The target is a hemerythrin-like domain-containing protein from Pseudomonadota, possibly a single domain of a longer chain. Its site is mostly helical, with nonpolar side chains bordered by polar and charged ones.

Target sequence: METITTLLSQQHHDCDKLFAQTEASVATTQWERATTDFDRFLAAMEQHFTREEQILFPQVENHMGHTGGPTAVMRMEHEQMRQIFTEMAACITHSDQEQYLGLAETLLILMQQHNAKEEQILYPMSDNLLSHQFPALLEQLHQPGNKV

Starting 64-residue minibinder: RDFDEEDEEDFFDRLRRAIKDLFGDDDDDDEEFVREFLRFLRELYSDDEMREAVEEFRRRLERR

Predicted structure:
Amino acid sequence: METITTLLSQQHHDCDKLFAQTEASVATTQWERATTDFDRFLAAMEQHFTREEQILFPQVENHMGHTGGPTAVMRMEHEQMRQIFTEMAACITHSDQEQYLGLAETLLILMQQHNAKEEQILYPMSDNLLSHQFPALLEQLHQPGNKV
Amino acid sequence: RDFDEEDEEDFFDRLRRAIKDLFGDDDDDDEEFVREFLRFLRELYSDDEMREAVEEFRRRLERR
């Protein structure tokens, strides 16, 4: 049975695969492929963040009655990662392998810690709070959050 | 004496420990999140409709 936990954890796994593919392309100096792989990674990350920021987090925040709780921490971590994405994009544009791989090591740690808090804590609690809104909520979390 | 008050504090002390055990001994990385999450759970626990969701969450964690 699909839940917030299983759905959004799969998105984490999909993003992890794209991250690894991009790192491999950078590590072998395949810059055309690295550009394509990074754009795909970034699009997947932004879609995932947007689903959380526009759908999941507001539902949790409505139960809190304010926005200063655990979802504020997660939103701040999203912004930290977005800043790293910007620096990594510049590295690919300038073919700066060493700087990219250093940023990727930092990002990996941040993603792992961030995802663990969501998968172990926030997503399971959200399932308990929001199960009465399934399947409509789960359908929204499948939708593309950013259409350009 | 306020047994319900003491039982609630014991509930949240056990819950805090269960959450911290998920992340091991590296508590500086997630301290703010855990603090805010426990505050959130306390708010939910005071609501009769939401209390069961918090109790089910703890049961899930304690089964580890």

Structures and binding outcomes here all come from prediction, and nothing has been measured. Each variant is compared with the parent sequence, meaning the best design up to that point. Edits are always to the binder.

## Variant 1

E43->R + L44->K, in helix 2, sharply decreases predicted affinity. Binder E43 had a hydrogen bond to target H66, while R43 finds no lasting partner. Binder L44 lay against target L129, whereas K44 hydrogen-bonds to target S131 and the backbone of N128. The binder shifts, and the new polar bonds apparently cannot make up for what is lost.

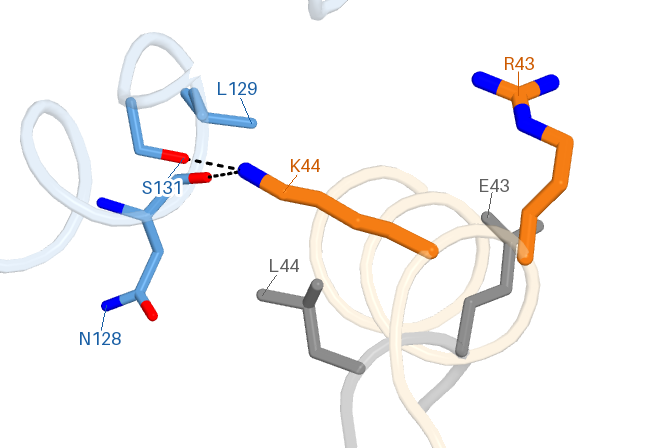
E43->R + L44->K near target N128, L129 and S131, with the old binder laid onto the new pose (old side chains gray, new orange, target residues blue). These views use one predicted model apiece and draw its polar contacts as dashes; the discussion ignores those that don't recur across predictions.

## Variant 2

With L44->I + F57->L, computed binding drops steeply. In the parent sequence, L44 meets target L129, and F57 in helix 3 covers target I121, P124 and M125. The variant cannot be placed reliably, so its contacts are unknown and neither edit can be singled out.

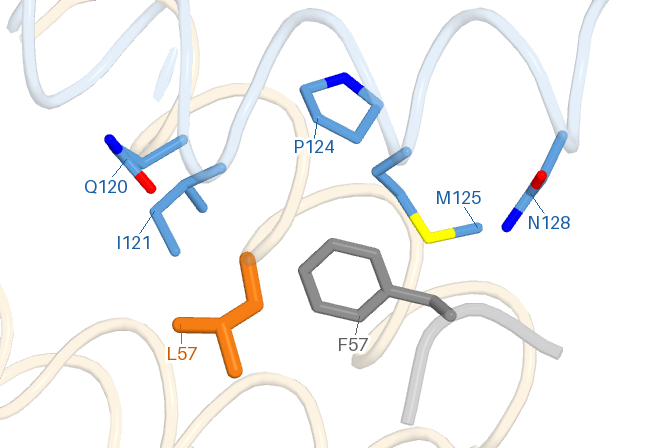
F57->L overlaid on the parent's pose, near target I121, P124 and M125.

## Variant 3

L22->S + F40->I is predicted to be very damaging. Binder L22 in helix 1 had rested against target Q120, and F40 in helix 2 against target V60, M64 and P70. No dependable binding mode emerges, plausibly because both edits remove nonpolar bulk from the interface.

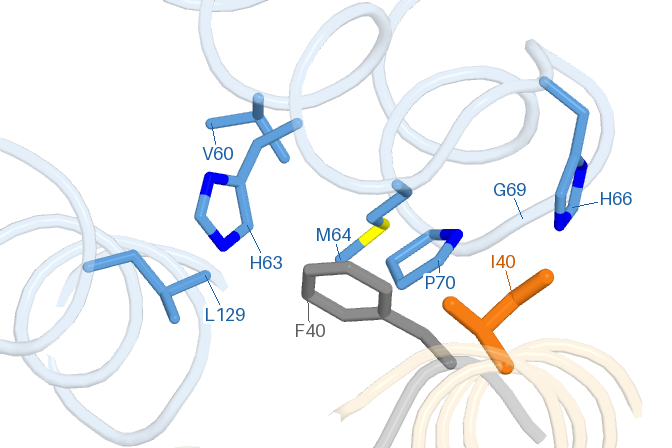
F40->I near target V60, M64 and P70.

## Variant 4

D29->A, in helix 2, is predicted to be tolerated, with essentially no change. The aspartate touched and hydrogen-bonded to target Q113, while alanine only grazes target Q113 and K117. That bond therefore seems to add little. The parent sequence stays as it is.

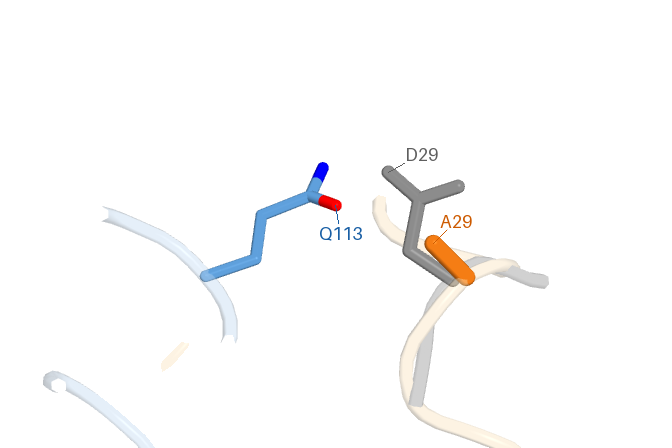
D29->A beside target Q113.

## Variant 5

Predicted affinity increases with D29->N + F37->M, both in helix 2. Binder N29 still touches target Q113, without the hydrogen bond. Binder M37 keeps the phenylalanine's contacts with target P70, I121 and L122 but gives up M125, and binder F40 now reaches target H63. Flexible methionine may fit better, or shedding a charge from an acidic stretch may help. The effects cannot be separated, and both edits enter the parent sequence.

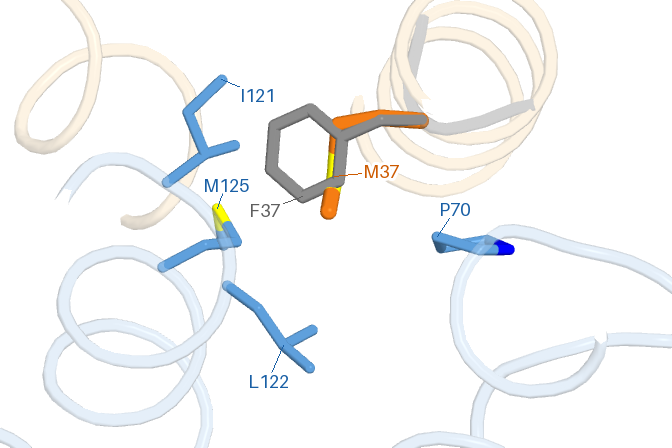
F37->M among target P70, I121, L122 and M125.

## Variant 6

I19->F + L44->H makes the binder much less likely to bind, by the model. In helix 1, F19 extends beyond target I121 to A116 and K117. Binder H44 trades the leucine's contacts with target H63 and L129 for M64. The binder moves, F23 loses target K117 and I121, and binder D27 approaches the like-charged target E77. The larger ring at 19 may displace F23, though the more polar histidine could also be responsible.

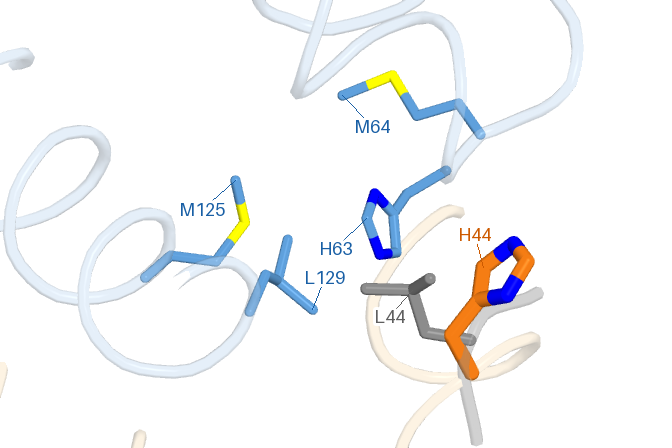
L44->H near target H63, M64 and L129.

## Variant 7

F57->L on its own is predicted to be advantageous. Leucine keeps only target M125, releasing I121 and P124. Elsewhere, binder N29 gains a hydrogen bond to target E77 and the backbone of binder A53 gains one to target N128, while binder D30 loses its snug contact with target K117. A smaller side chain may let the helices settle more comfortably. The edit joins the parent sequence, and it casts suspicion on L44->I in variant 2, although the parent differed there.

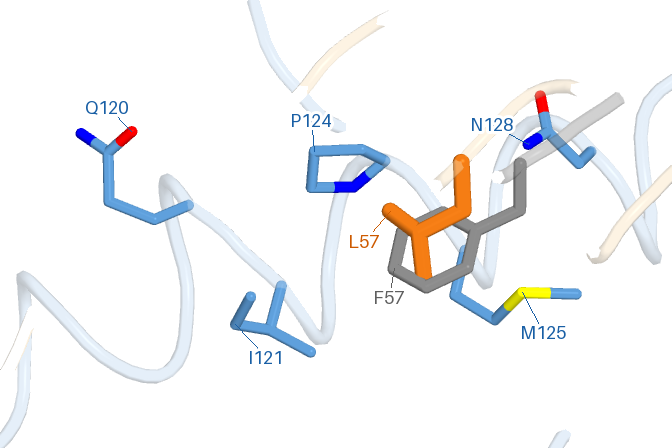
F57->L near target I121, P124 and M125.

## Variant 8

F23->L + L61->M is expected to hurt badly. In the loop after helix 1, L23 retains target A116 and K117 but misses I121, which the ring reached. In helix 3, M61 touches target I121 just as leucine did. Binder N29 also loses its bond to target E77. The contacts point toward the missing ring, but neither edit is tested alone.

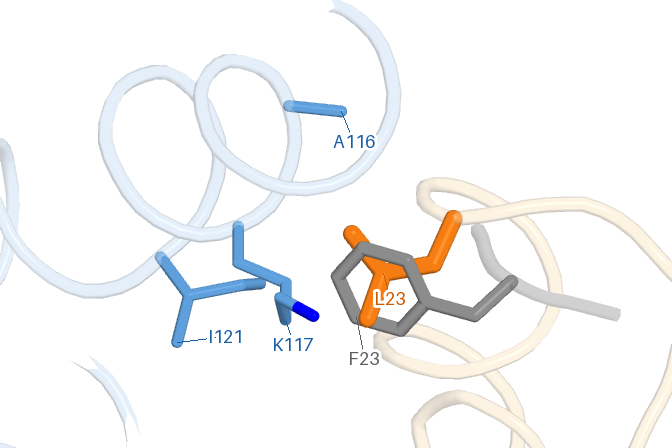
F23->L near target A116, K117 and I121.

## Variant 9

Computed binding goes far down with D2->Y. This position, in the binder's N-terminal loop, has no lasting contact with the target in the parent sequence, and the variant's placement is uncertain. The contacts do not explain the loss.

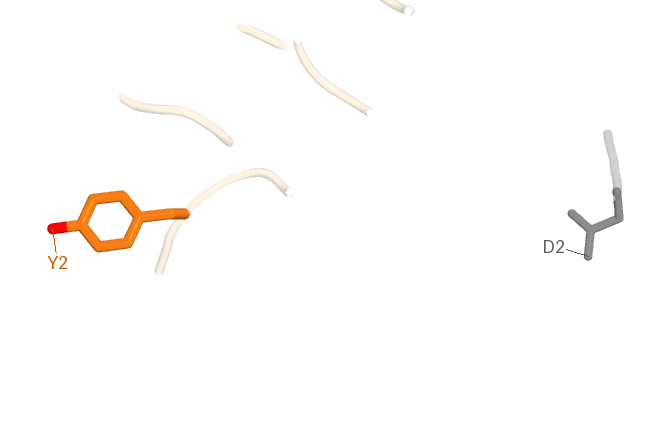
D2->Y overlaid on the parent's pose, with no target residue close enough to draw.

## Variant 10

Predicted affinity decreases with A18->M + L57->M. Position 18, in helix 1, makes no stable contact with the target either way. Binder M57 spreads from target M125 to I121 and P124, as phenylalanine once did. Wider contact again accompanies a poorer prediction, which suggests a compact residue suits 57, though M18 may contribute.

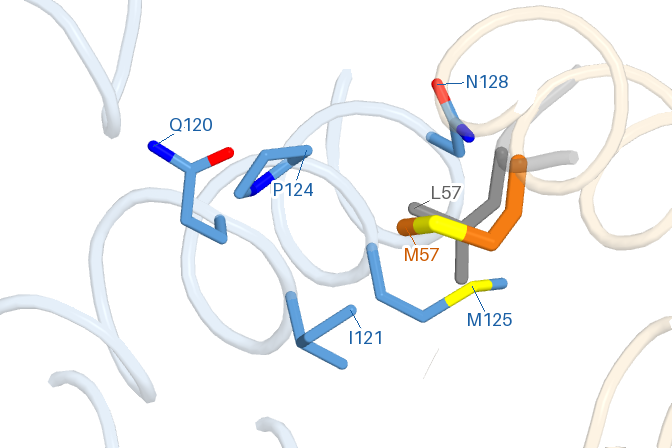
L57->M near target I121, P124 and M125.

## Variant 11

L22->W is predicted to be severely damaging. The leucine nestles against target Q120 and I121, and with tryptophan no credible complex is found. The broad, rigid ring is probably too large for this spot.

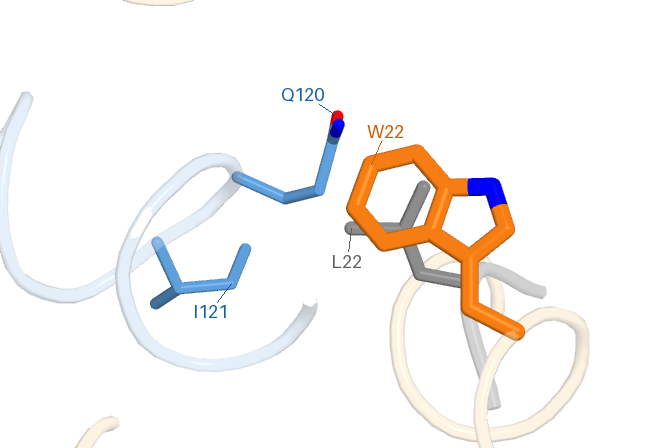
L22->W beside target Q120 and I121.

## Variant 12

D7->E + L22->W leaves the binder far less likely to bind, by the model. Binder D7 is a loop residue with no regular target partner, and lengthening it does nothing evident to offset replacing the leucine beside target Q120 and I121. As with tryptophan alone, the binding mode is unresolved.

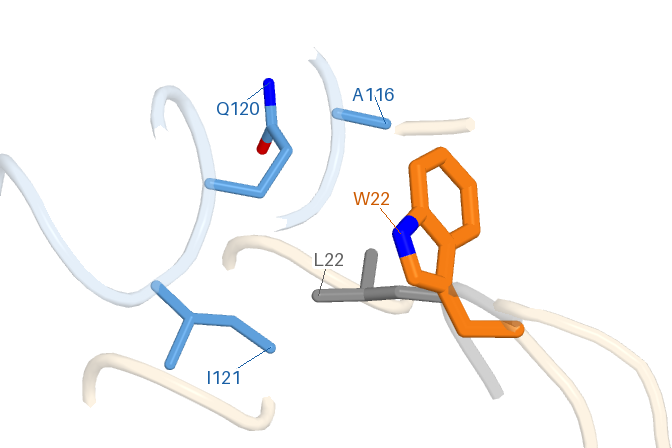
L22->W near target A116, Q120 and I121.

## Variant 13

For D2->Y + A18->M, predicted affinity falls a long way. Neither position had a persistent target contact, but now Y2 meets target L129 and M18 meets target K117 and I121. The binder repositions, pulling its L22 and F23 off target I121. The new nonpolar groups may compete with a better arrangement.

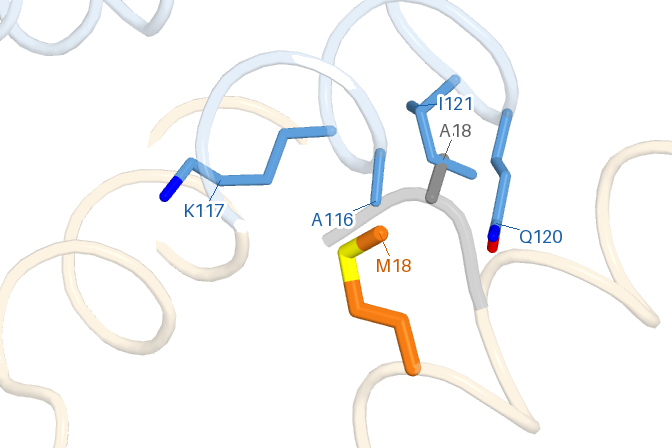
A18->M near target K117 and I121, with the old binder laid onto the new pose.

## Variant 14

M37->Y + L57->N is expected to hurt greatly. Binder M37 had fitted among target P70, I121 and L122, and L57 against target M125. No trustworthy placement results. Both edits bring polar groups to nonpolar surfaces, where burial without hydrogen-bond partners would be costly.

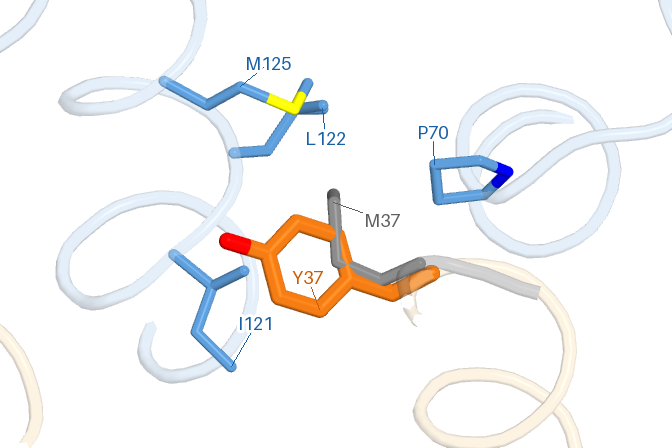
M37->Y among target P70, I121, L122 and M125.

## Variant 15

V34->L sends computed binding sharply down. This helix 2 valine has no consistent target contact, and the variant has no well-defined position on the target. The larger residue might disturb the binder's own core, but the contacts give no answer.

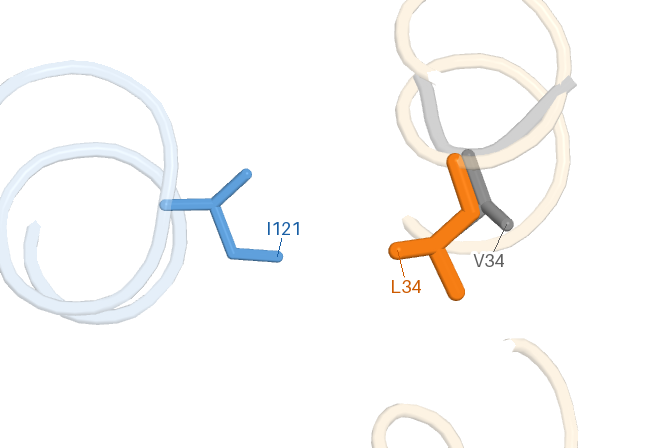
V34->L with target I121.

## Variant 16

A53->I, in helix 3, is predicted to be highly damaging. The alanine sits against target N128 and hydrogen-bonds to it through the backbone. With isoleucine, the model cannot place the binder convincingly, perhaps because a branched side chain blocks that close approach.

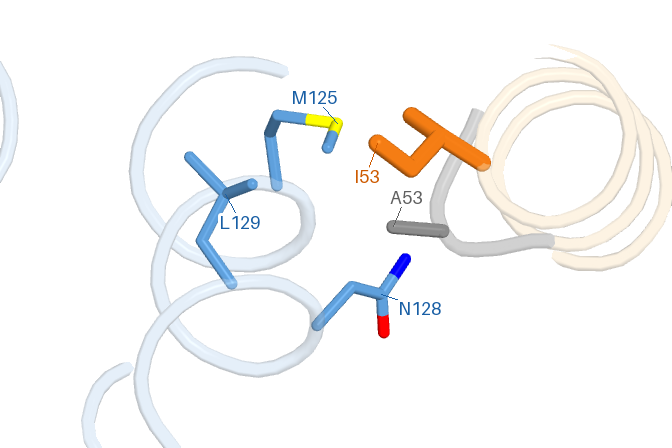
A53->I overlaid on the parent's pose, near target M125, N128 and L129.

## Variant 17

Predicted affinity decreases greatly with I19->V. The isoleucine reaches target I121, but valine, one carbon shorter, does not hold that contact, and binder L61 loses it too. The trim probably loosens the nonpolar cluster around target I121.

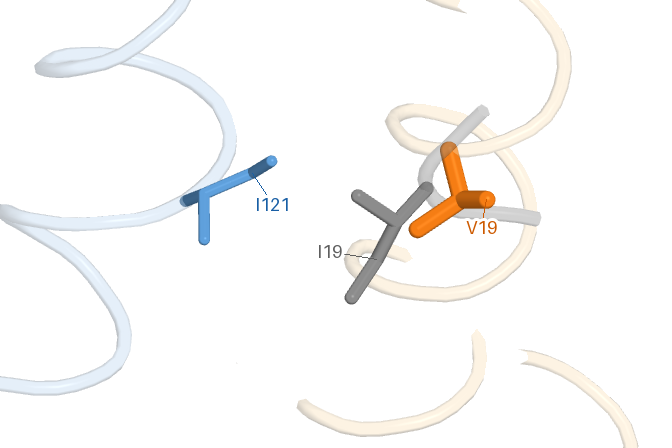
I19->V beside target I121.

## The resulting design

The best design is variant 7, carrying D29->N + F37->M + F57->L. Its predicted binding is far better than the start's, and its interface is modelled with confidence.

Final sequence: RDFDEEDEEDFFDRLRRAIKDLFGDDDDNDEEFVREMLRFLRELYSDDEMREAVEELRRRLERR

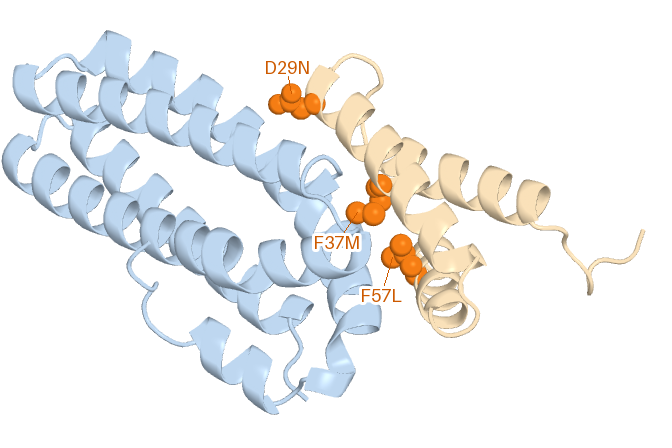
The whole final complex, with the target pale blue, the binder pale orange and side chains that differ from the start as orange spheres.

## What the target wants

The predictions favor a closely fitted nonpolar face. Target I121 is its hub, surrounded by binder I19, L22, F23, F33, M37 and L61. Position 19 appears to need isoleucine's reach, and 22 does better with leucine than tryptophan. Binder F33 and F40 cover target P70, with F40 extending toward V60 and M64, and L44 meets target L129. The evidence for rings at 23 and 40, methionine at 37 and leucine at 44 comes from paired edits, and F33 is untested.

In helix 3, the predictions prefer compact side chains: leucine at 57 against target M125 and alanine at 53 against target N128. At the polar rim, binder N29 hydrogen-bonds to target E77 and Q80, and D30 forms a salt bridge with target K117, though 29 seems not to need a charge.

The predictions disfavor polar replacements on the nonpolar face, extra bulk at 22 or 53, and trimming 19. Even edits away from direct contact, such as D2->Y and V34->L, can be costly, and more contacts need not mean stronger predicted binding.